# An antibody Fv against the ATP synthase CF0 B subunit

The target is the ATP synthase CF0 B subunit from Mesangiospermae.

Target sequence: MRGAIERLEKARARLRKVEIEADQFRVNGYSEIEREKLNLINSTYKILEQLENYKNETIYFEQQRAINQVRQRVFQQALQGALGTLNSSLNNVLHLRTISANIGLFGVMKEITD

Starting Fv, with each chain numbered sequentially: VH: EVKLHQSGAELVNPGASVKISCKAPGYTFSSFGMEWVKQRPGHGLEWIGEILPVIGLTNYNEKFKDKATFTADTSSNTAYMQLSSLTSDDSAVYYCAKVAMKYWGQGTTVTVSS VL: DIELTQSPSSMYASLGERVTITCKASQDIGDLFNWFQQKPGKSPKTLIYHSSNLADGVPSRFSGSGSGQDYSLIISSLEFEDMGIYYCLQLYSSPFTFGGGTKLELK

Backbone model:
Amino acid sequence: MRGAIERLEKARARLRKVEIEADQFRVNGYSEIEREKLNLINSTYKILEQLENYKNETIYFEQQRAINQVRQRVFQQALQGALGTLNSSLNNVLHLRTISANIGLFGVMKEITD
Amino acid sequence: EVKLHQSGAELVNPGASVKISCKAPGYTFSSFGMEWVKQRPGHGLEWIGEILPVIGLTNYNEKFKDKATFTADTSSNTAYMQLSSLTSDDSAVYYCAKVAMKYWGQGTTVTVSS
Amino acid sequence: DIELTQSPSSMYASLGERVTITCKASQDIGDLFNWFQQKPGKSPKTLIYHSSNLADGVPSRFSGSGSGQDYSLIISSLEFEDMGIYYCLQLYSSPFTFGGGTKLELK
């Protein structure tokens, strides 16, 4: 994006210089040379249109990428929060089940050995 | 040499819109960009933006992008600047200029009533 | 934004005196630089365009010099009609910006 804006501004600066030249030749009565500079102005207009379109496309794509990155980060944060809550609840249930199972298994082992 | 003629002074109500015109000689209107400038006492001069009349390409100062809208009518060699949602801060003298601001219009005073 | 620092903000000078007004840009602006004069109640009048070119109808006592970041407007011999406010302007990069002005008054 910064490169596209820089290229656009450089083309605009070139246009301003050609405009000055065209006007100078007009004022001095050099109509054939003025016509050549006006043709260059028209060519520069085509370049400016292309650069403006490229800039707008670049801005659009960068905005879409930023929006998607925010969406992904929000989703990841929501997912991490939900998993954290679920994992805490699940660990409590699993801990109780593990304690209960180990009590049962320990009781069975004692009965067998003794 | 290049004479730019602007529309007359405007007295307008807050919240309204105003449209200022700037007519240039045909030999310079289509081939050269039109610049718009705001001048207020105590705030100096501020560039509002520009339009390339043939292709309609605009370039706005970010400060004014939601305030000013440029159009151009190549059949009448007249450029227009519309100022919207007027407030007292919009009371100023507005100028058009051409050929890298070598030639200036006479100015249009806009007064937003209080 | 390219800042133009114009000096002095005001000055007094005598008829016949050589007057120099300076304008410093915050970066190289490639000589896309104008000087204009404005008298009270009047529209701007371009004196110098593209750094050093004298505009049509402007007396030869006015000249512009400089390059890169440093530009000067010179009045070789001040005349009474030269009173007014002088501004510099860069057209290198949008937004185009103006100097703060120099008010020139007769001593």

All structures and changes in binding here are computed, not measured.

## The heavy-chain CDR-H2 and CDR-H1 loops

The predicted binding outcome for heavy-chain p.Leu52Ile is a loss against the parent, meaning the best design so far. Leu52, in CDR-H2, rests against target Leu15 and Tyr45, while the isoleucine variant cannot be placed reliably. Both side chains are hydrophobic and equal in size, so branching nearer the backbone may be what spoils the fit.

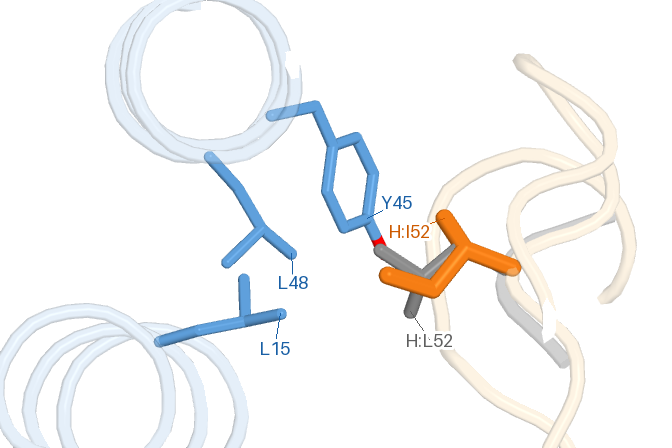
Heavy-chain p.Leu52Ile beside target Leu15, Tyr45 and Leu48, with the old side chain gray, the new one orange and target residues blue. These views use one predicted model apiece and draw its polar contacts as dashes; a bond that most other predictions lack is treated as absent in the text.

For heavy-chain p.Tyr27Asn, the predicted binding outlook is negative. Tyr27, in CDR-H1, lies against target Arg26, and with asparagine the binding geometry becomes uncertain. A short amide probably cannot replace the broad surface that an aromatic ring offers an arginine.

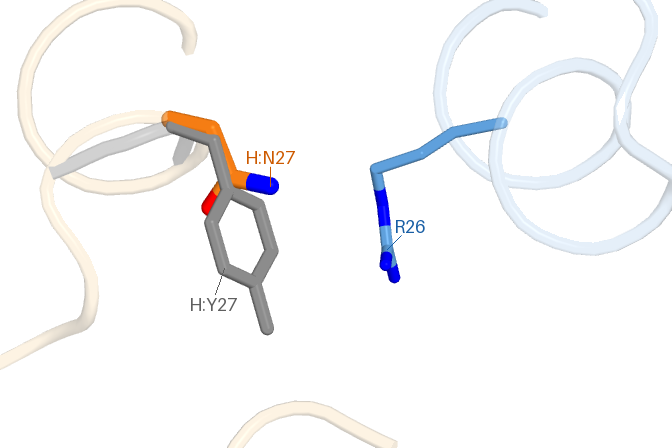
Heavy-chain p.Tyr27Asn near target Arg26, with the variant overlaid on the parent's pose.

The heavy-chain p.Tyr27Glu variant is predicted to bind the target worse. Glutamate could in principle pair with target Arg26, but no dependable arrangement emerges. Together with the asparagine result, this suggests that the ring matters more here than polarity or opposite charge. The starting design remains the parent.

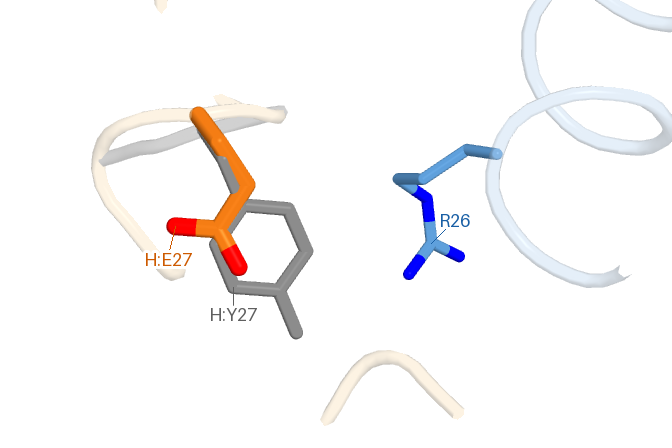
Heavy-chain p.Tyr27Glu near target Arg26, superimposed on the parent's pose.

## CDR-L3 and CDR-H1

The next variant carries light-chain p.Tyr92Leu, and the computed verdict is neutral for binding. This CDR-L3 residue hydrogen-bonds to target Arg16 through its backbone, which leucine does equally well. The bond survives without the ring, but with no advantage the mutation is not kept.

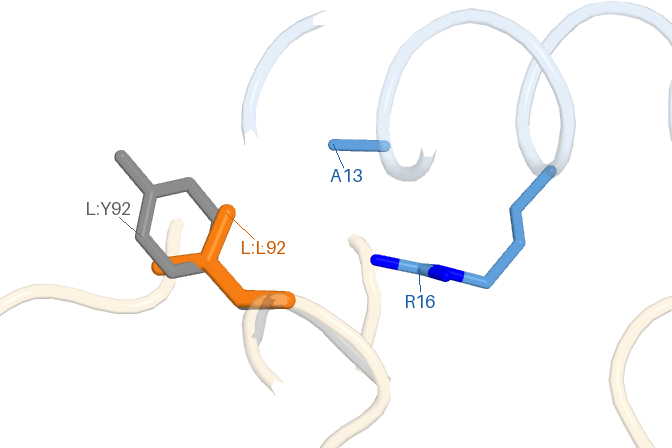
Light-chain p.Tyr92Leu with target Ala13 and Arg16.

With heavy-chain p.Ser31Asn, the binder is predicted to bind the target more tightly. At this CDR-H1 position, serine's backbone hydrogen bond with target Tyr45 gives way to asparagine packing against target Leu38. Nearby, heavy-chain Tyr27 gains a hydrogen bond to target Glu34 and also meets Leu38. These additions plausibly outweigh the lost bond, and the variant becomes the parent.

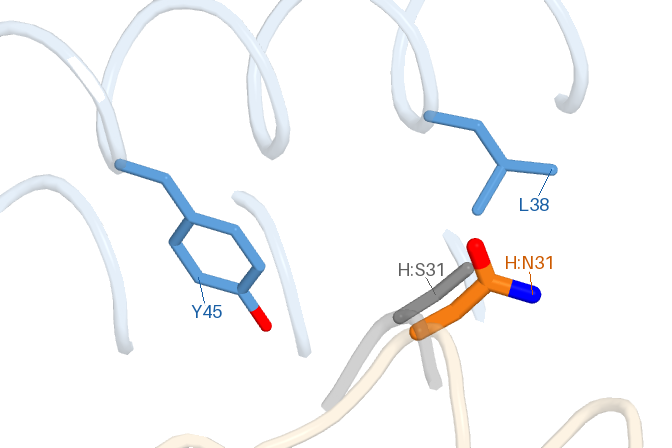
Heavy-chain p.Ser31Asn with target Leu38 and Tyr45.

With heavy-chain p.Tyr27His and p.Lys102Ser together, the modelled hold on the target loosens greatly. In the parent, Tyr27 contacts target Arg26, Glu34 and Leu38, and Lys102 in CDR-H3 forms a salt bridge with target Asp23. The variant has no trustworthy placement. Histidine offers a smaller ring and serine has no positive charge, so either mutation, or both, could be responsible.

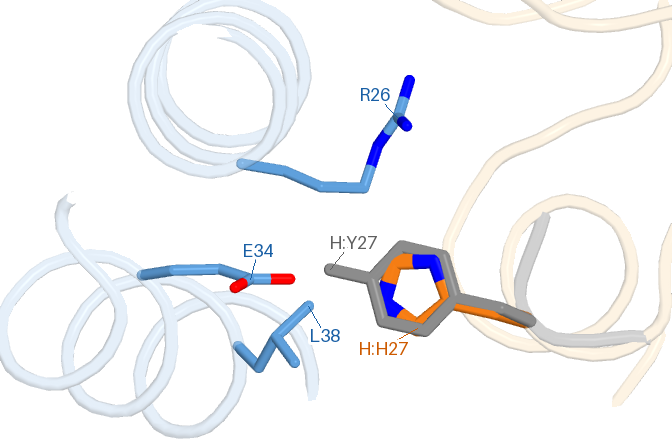
Heavy-chain p.Tyr27His near target Arg26, Glu34 and Leu38, overlaid on the parent's pose.

The predicted outcome for heavy-chain p.Tyr27Gly plus p.Phe32Trp, compared with the parent, is a large loss. Glycine removes the side chain that reaches target Arg26, Glu34 and Leu38. Tryptophan puts a bulkier ring where Phe32, also in CDR-H1, fits against target Glu19, Ala22 and Asp23. The resulting complex is poorly defined, and lost packing cannot be separated from possible crowding.

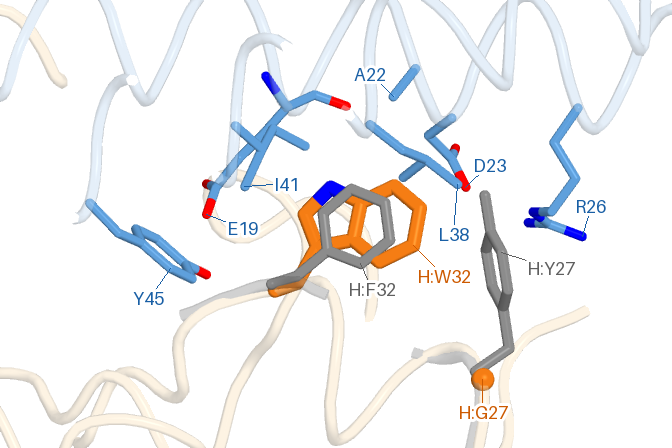
Heavy-chain p.Phe32Trp and p.Tyr27Gly on the parent's pose, with target residues including Glu19, Ala22, Asp23, Arg26 and Leu38.

For heavy-chain p.Phe32Val with light-chain p.Leu91Tyr, the computed binding outlook is strongly negative. Valine is probably too short to cover target Glu19, Ala22 and Asp23 as phenylalanine does. In CDR-L3, a larger residue could disturb the backbone hydrogen bond from Leu91 to target Arg16. The binder finds no convincing position, and neither mutation can be blamed individually.

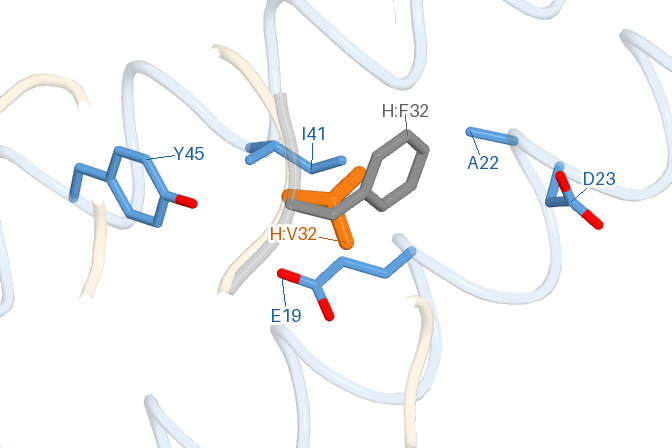
Heavy-chain p.Phe32Val with target Glu19, Ala22, Asp23, Ile41 and Tyr45.

The light-chain p.Tyr92Phe variant is predicted to bind far worse. The parent's backbone hydrogen bond to target Arg16 cannot be confirmed, because the variant's placement is uncertain. The contacts do not explain this result: phenylalanine removes only a hydroxyl, which the tolerated leucine also lacks.

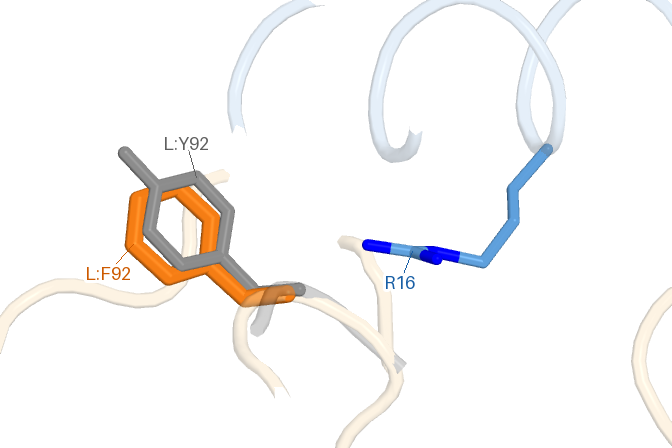
Light-chain p.Tyr92Phe near target Arg16, superimposed on the parent's pose.

The mutation is now heavy-chain p.Asn31Tyr, and the predicted verdict is destabilizing for binding. Asn31 sits against target Leu38, whereas tyrosine leaves the docking unresolved. With asparagine favored over both serine and tyrosine, this spot may suit a side chain long enough to reach Leu38 but less bulky than a ring. The parent keeps Asn31.

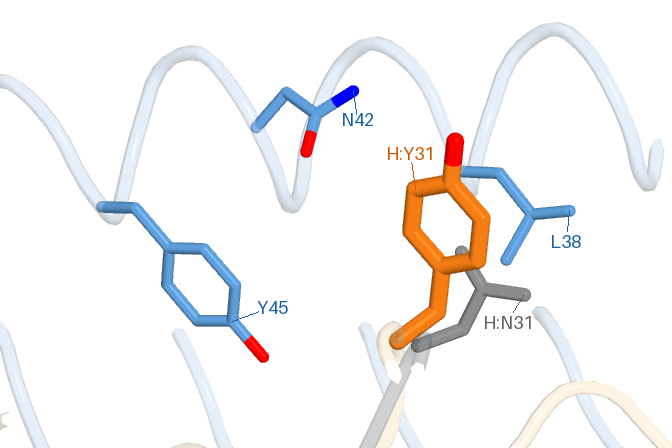
Heavy-chain p.Asn31Tyr with target Leu38, Asn42 and Tyr45.

With heavy-chain p.Phe32Tyr, the binder is expected to bind the target far more tightly. The ring keeps its packing against target Glu19, Ala22 and Asp23, and a hydrogen bond to the backbone of Asp23 appears. The added hydroxyl probably supplies a polar anchor without sacrificing the existing fit. This variant, which also carries heavy-chain Asn31, is the new parent.

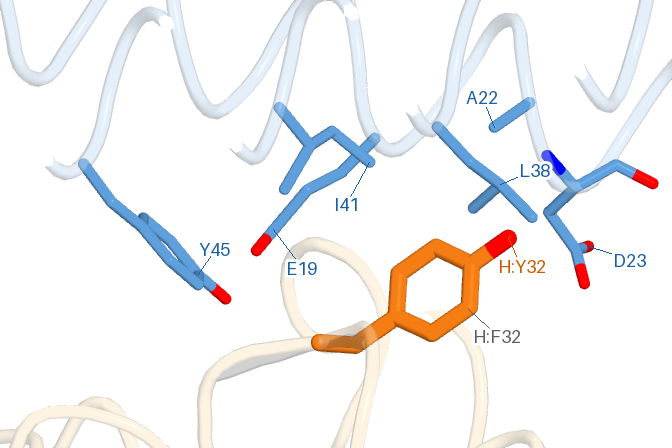
Heavy-chain p.Phe32Tyr among target residues including Glu19, Ala22 and Asp23.

With heavy-chain p.Gly33Ala, the predicted hold on the target loosens sharply. Gly33, in CDR-H1, makes a backbone hydrogen bond with target Glu19, and the alanine variant has no well-supported binding geometry. Even a methyl group may obstruct this close approach, or the loop may need a conformation that glycine adopts more easily.

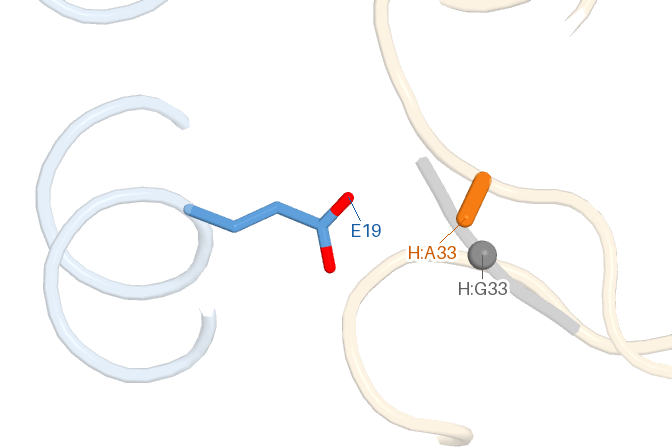
Heavy-chain p.Gly33Ala beside target Glu19.

## The light-chain loops and their heavy-chain neighbors

The computed binding outcome for light-chain p.Ser93Thr and p.Phe96Leu, relative to the parent, is a gain. In CDR-L3, Ser93 only grazes target Glu9 and Arg16, whereas Thr93 hydrogen-bonds to Glu9. Leu96 packs against Arg16 as phenylalanine does.

Elsewhere, heavy-chain Glu50 in CDR-H2 gains a salt bridge with target Arg16, while light-chain Tyr92 loses its backbone bond to that arginine. The smaller leucine may let Arg16 turn toward Glu50, but neither mutation is tested alone. Both pass into the new parent.

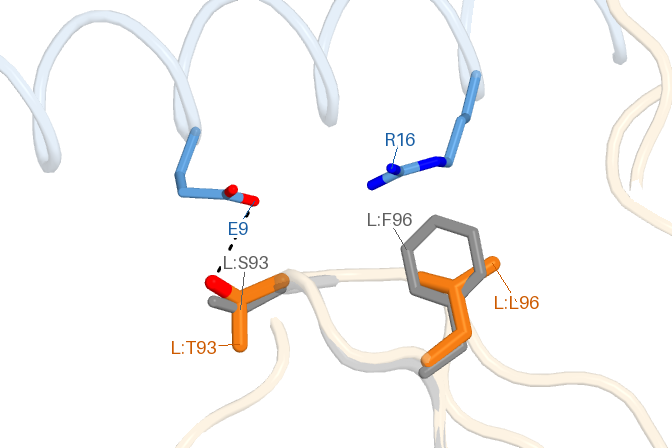
Light-chain p.Ser93Thr and p.Phe96Leu with target Glu9 and Arg16.

For heavy-chain p.Tyr32Glu, the predicted binding outlook is strongly negative. Glutamate still touches target Glu19 but loses the packing on Ala22 and Asp23, along with the hydrogen bond to the Asp23 backbone. It also brings a negative charge into an acidic patch, so repulsion probably compounds the loss of the ring.

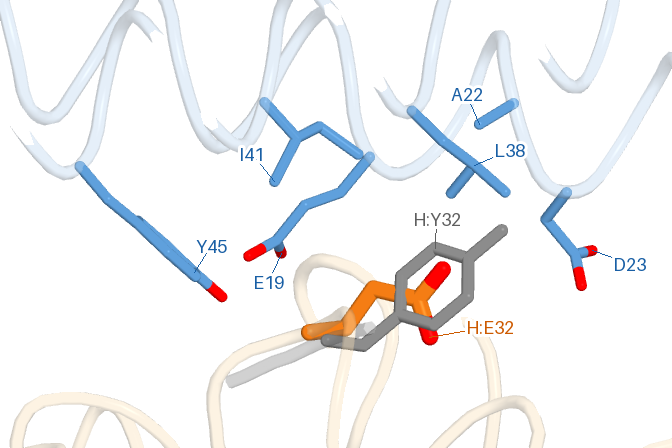
Heavy-chain p.Tyr32Glu among target residues including Glu19, Ala22 and Asp23.

The light-chain p.Asp56Ser variant is predicted to bind about as well as the parent. Asp56, in CDR-L2, merely brushes target Val27, and serine makes no lasting contact. This peripheral position seems to have little to lose, and the parent is unchanged.

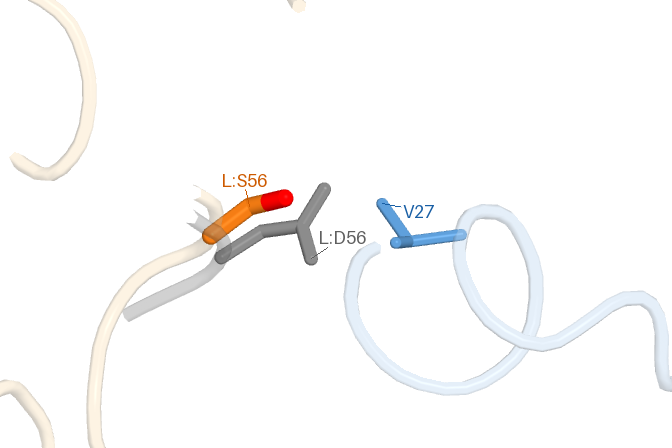
Light-chain p.Asp56Ser near target Val27.

Light-chain p.Tyr92Phe returns on the current parent, and the computed verdict is neutral for binding. Tyrosine and phenylalanine alike only skim target Glu9, Ala13 and Arg16. The earlier large loss arose in a parent where position 92 still bonded to Arg16, so a mutation's effect may depend on its surroundings, although the contacts do not establish why. Tyr92 stays.

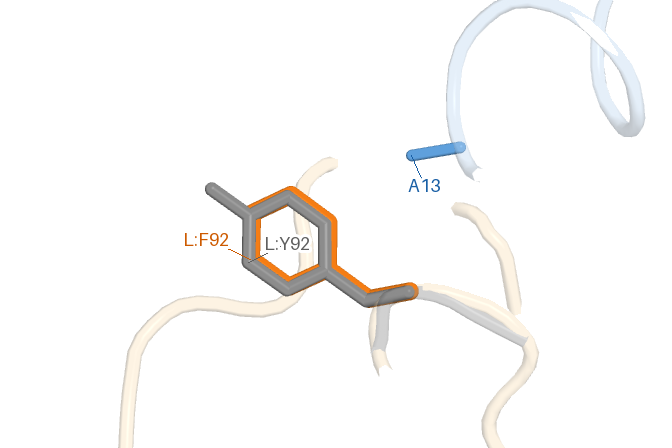
Light-chain p.Tyr92Phe near target Ala13.

With light-chain p.Ser94Arg, the binder is predicted to bind less tightly. Ser94, in CDR-L3, hydrogen-bonds to target Glu9 through both backbone and side chain. Arginine keeps the backbone bond, but its side chain only lies against Glu9, forming no salt bridge despite the opposite charge. A short hydroxyl seems better placed for this partner.

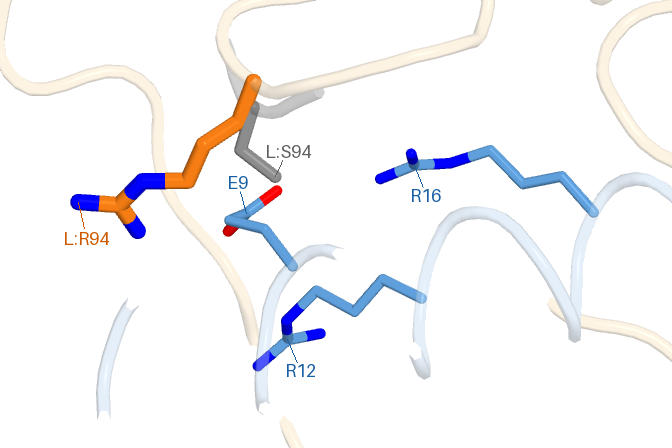
Light-chain p.Ser94Arg with target Glu9, Arg12 and Arg16.

With heavy-chain p.Glu50Leu and light-chain p.Tyr92Arg, the modelled hold on the target loosens greatly. Leucine cannot make the salt bridge from Glu50 to target Arg16. Arginine replaces a tyrosine that has only glancing contact with target Glu9, Ala13 and Arg16, bringing positive charge near Arg16. The complex cannot be modelled with confidence, and either effect could contribute. Neither mutation is kept.

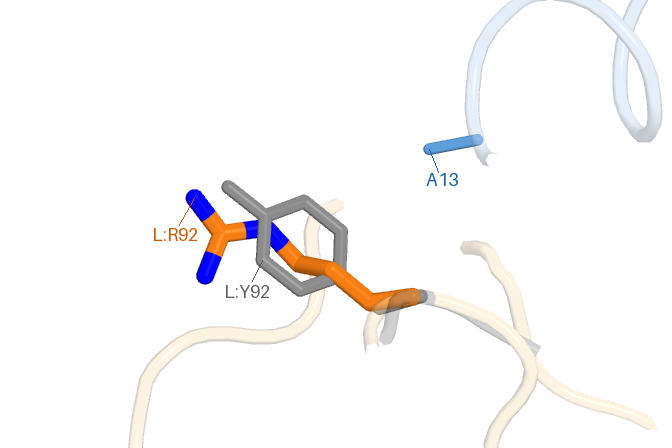
Light-chain p.Tyr92Arg near target Ala13, overlaid on the parent's pose.

## The interface as a whole

The best design carries heavy-chain p.Ser31Asn and p.Phe32Tyr with light-chain p.Ser93Thr and p.Phe96Leu. It is predicted to bind far better than the starting Fv, and its modelled interface is moderately confident. In this complex, heavy-chain Tyr27 still lies against target Arg26, but its contacts with Glu34 and Leu38 do not persist.

Final sequence: VH: EVKLHQSGAELVNPGASVKISCKAPGYTFSNYGMEWVKQRPGHGLEWIGEILPVIGLTNYNEKFKDKATFTADTSSNTAYMQLSSLTSDDSAVYYCAKVAMKYWGQGTTVTVSS VL: DIELTQSPSSMYASLGERVTITCKASQDIGDLFNWFQQKPGKSPKTLIYHSSNLADGVPSRFSGSGSGQDYSLIISSLEFEDMGIYYCLQLYTSPLTFGGGTKLELK

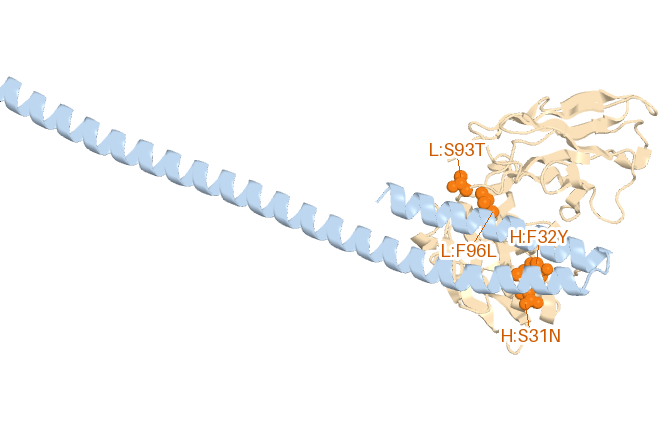
The whole final complex, with the target pale blue, the binder pale orange and side chains that differ from the start as orange spheres.

On the helical patch formed by target Glu19, Ala22 and Asp23, the predictions favor tyrosine at heavy-chain 32, combining ring packing with a hydrogen bond, and glycine beside it at 33. They also favor heavy-chain Tyr27 against target Arg26, a modest amide at heavy-chain 31 against target Leu38, and leucine at heavy-chain 52 against target Leu15 and Tyr45.

Around target Arg16, the favored arrangement has an acid at heavy-chain 50, leucine at light-chain 96 and a backbone bond from light-chain Leu91. Target Glu9 is served by small hydroxyl side chains at light-chain 93 and 94, and target Asp23 by the positive charge of heavy-chain Lys102. Of these positions, only light-chain 94 is tested alone. Heavy-chain Ile55, Leu57, Asn59, Val99, Ala100 and Tyr103 and light-chain Leu32, Tyr49 and His50 also meet the target but are never varied.

The predictions argue against short polar or acidic replacements for heavy-chain Tyr27, isoleucine at heavy-chain 52, a bulky ring at heavy-chain 31, an acid at heavy-chain 32 and even a methyl at heavy-chain 33. Light-chain 56 tolerates serine, while tolerance at light-chain 92 varies with the parent. Opposite charge alone does not help at heavy-chain 27 or light-chain 94, where the predictions favor side chains whose shape and reach already match the target.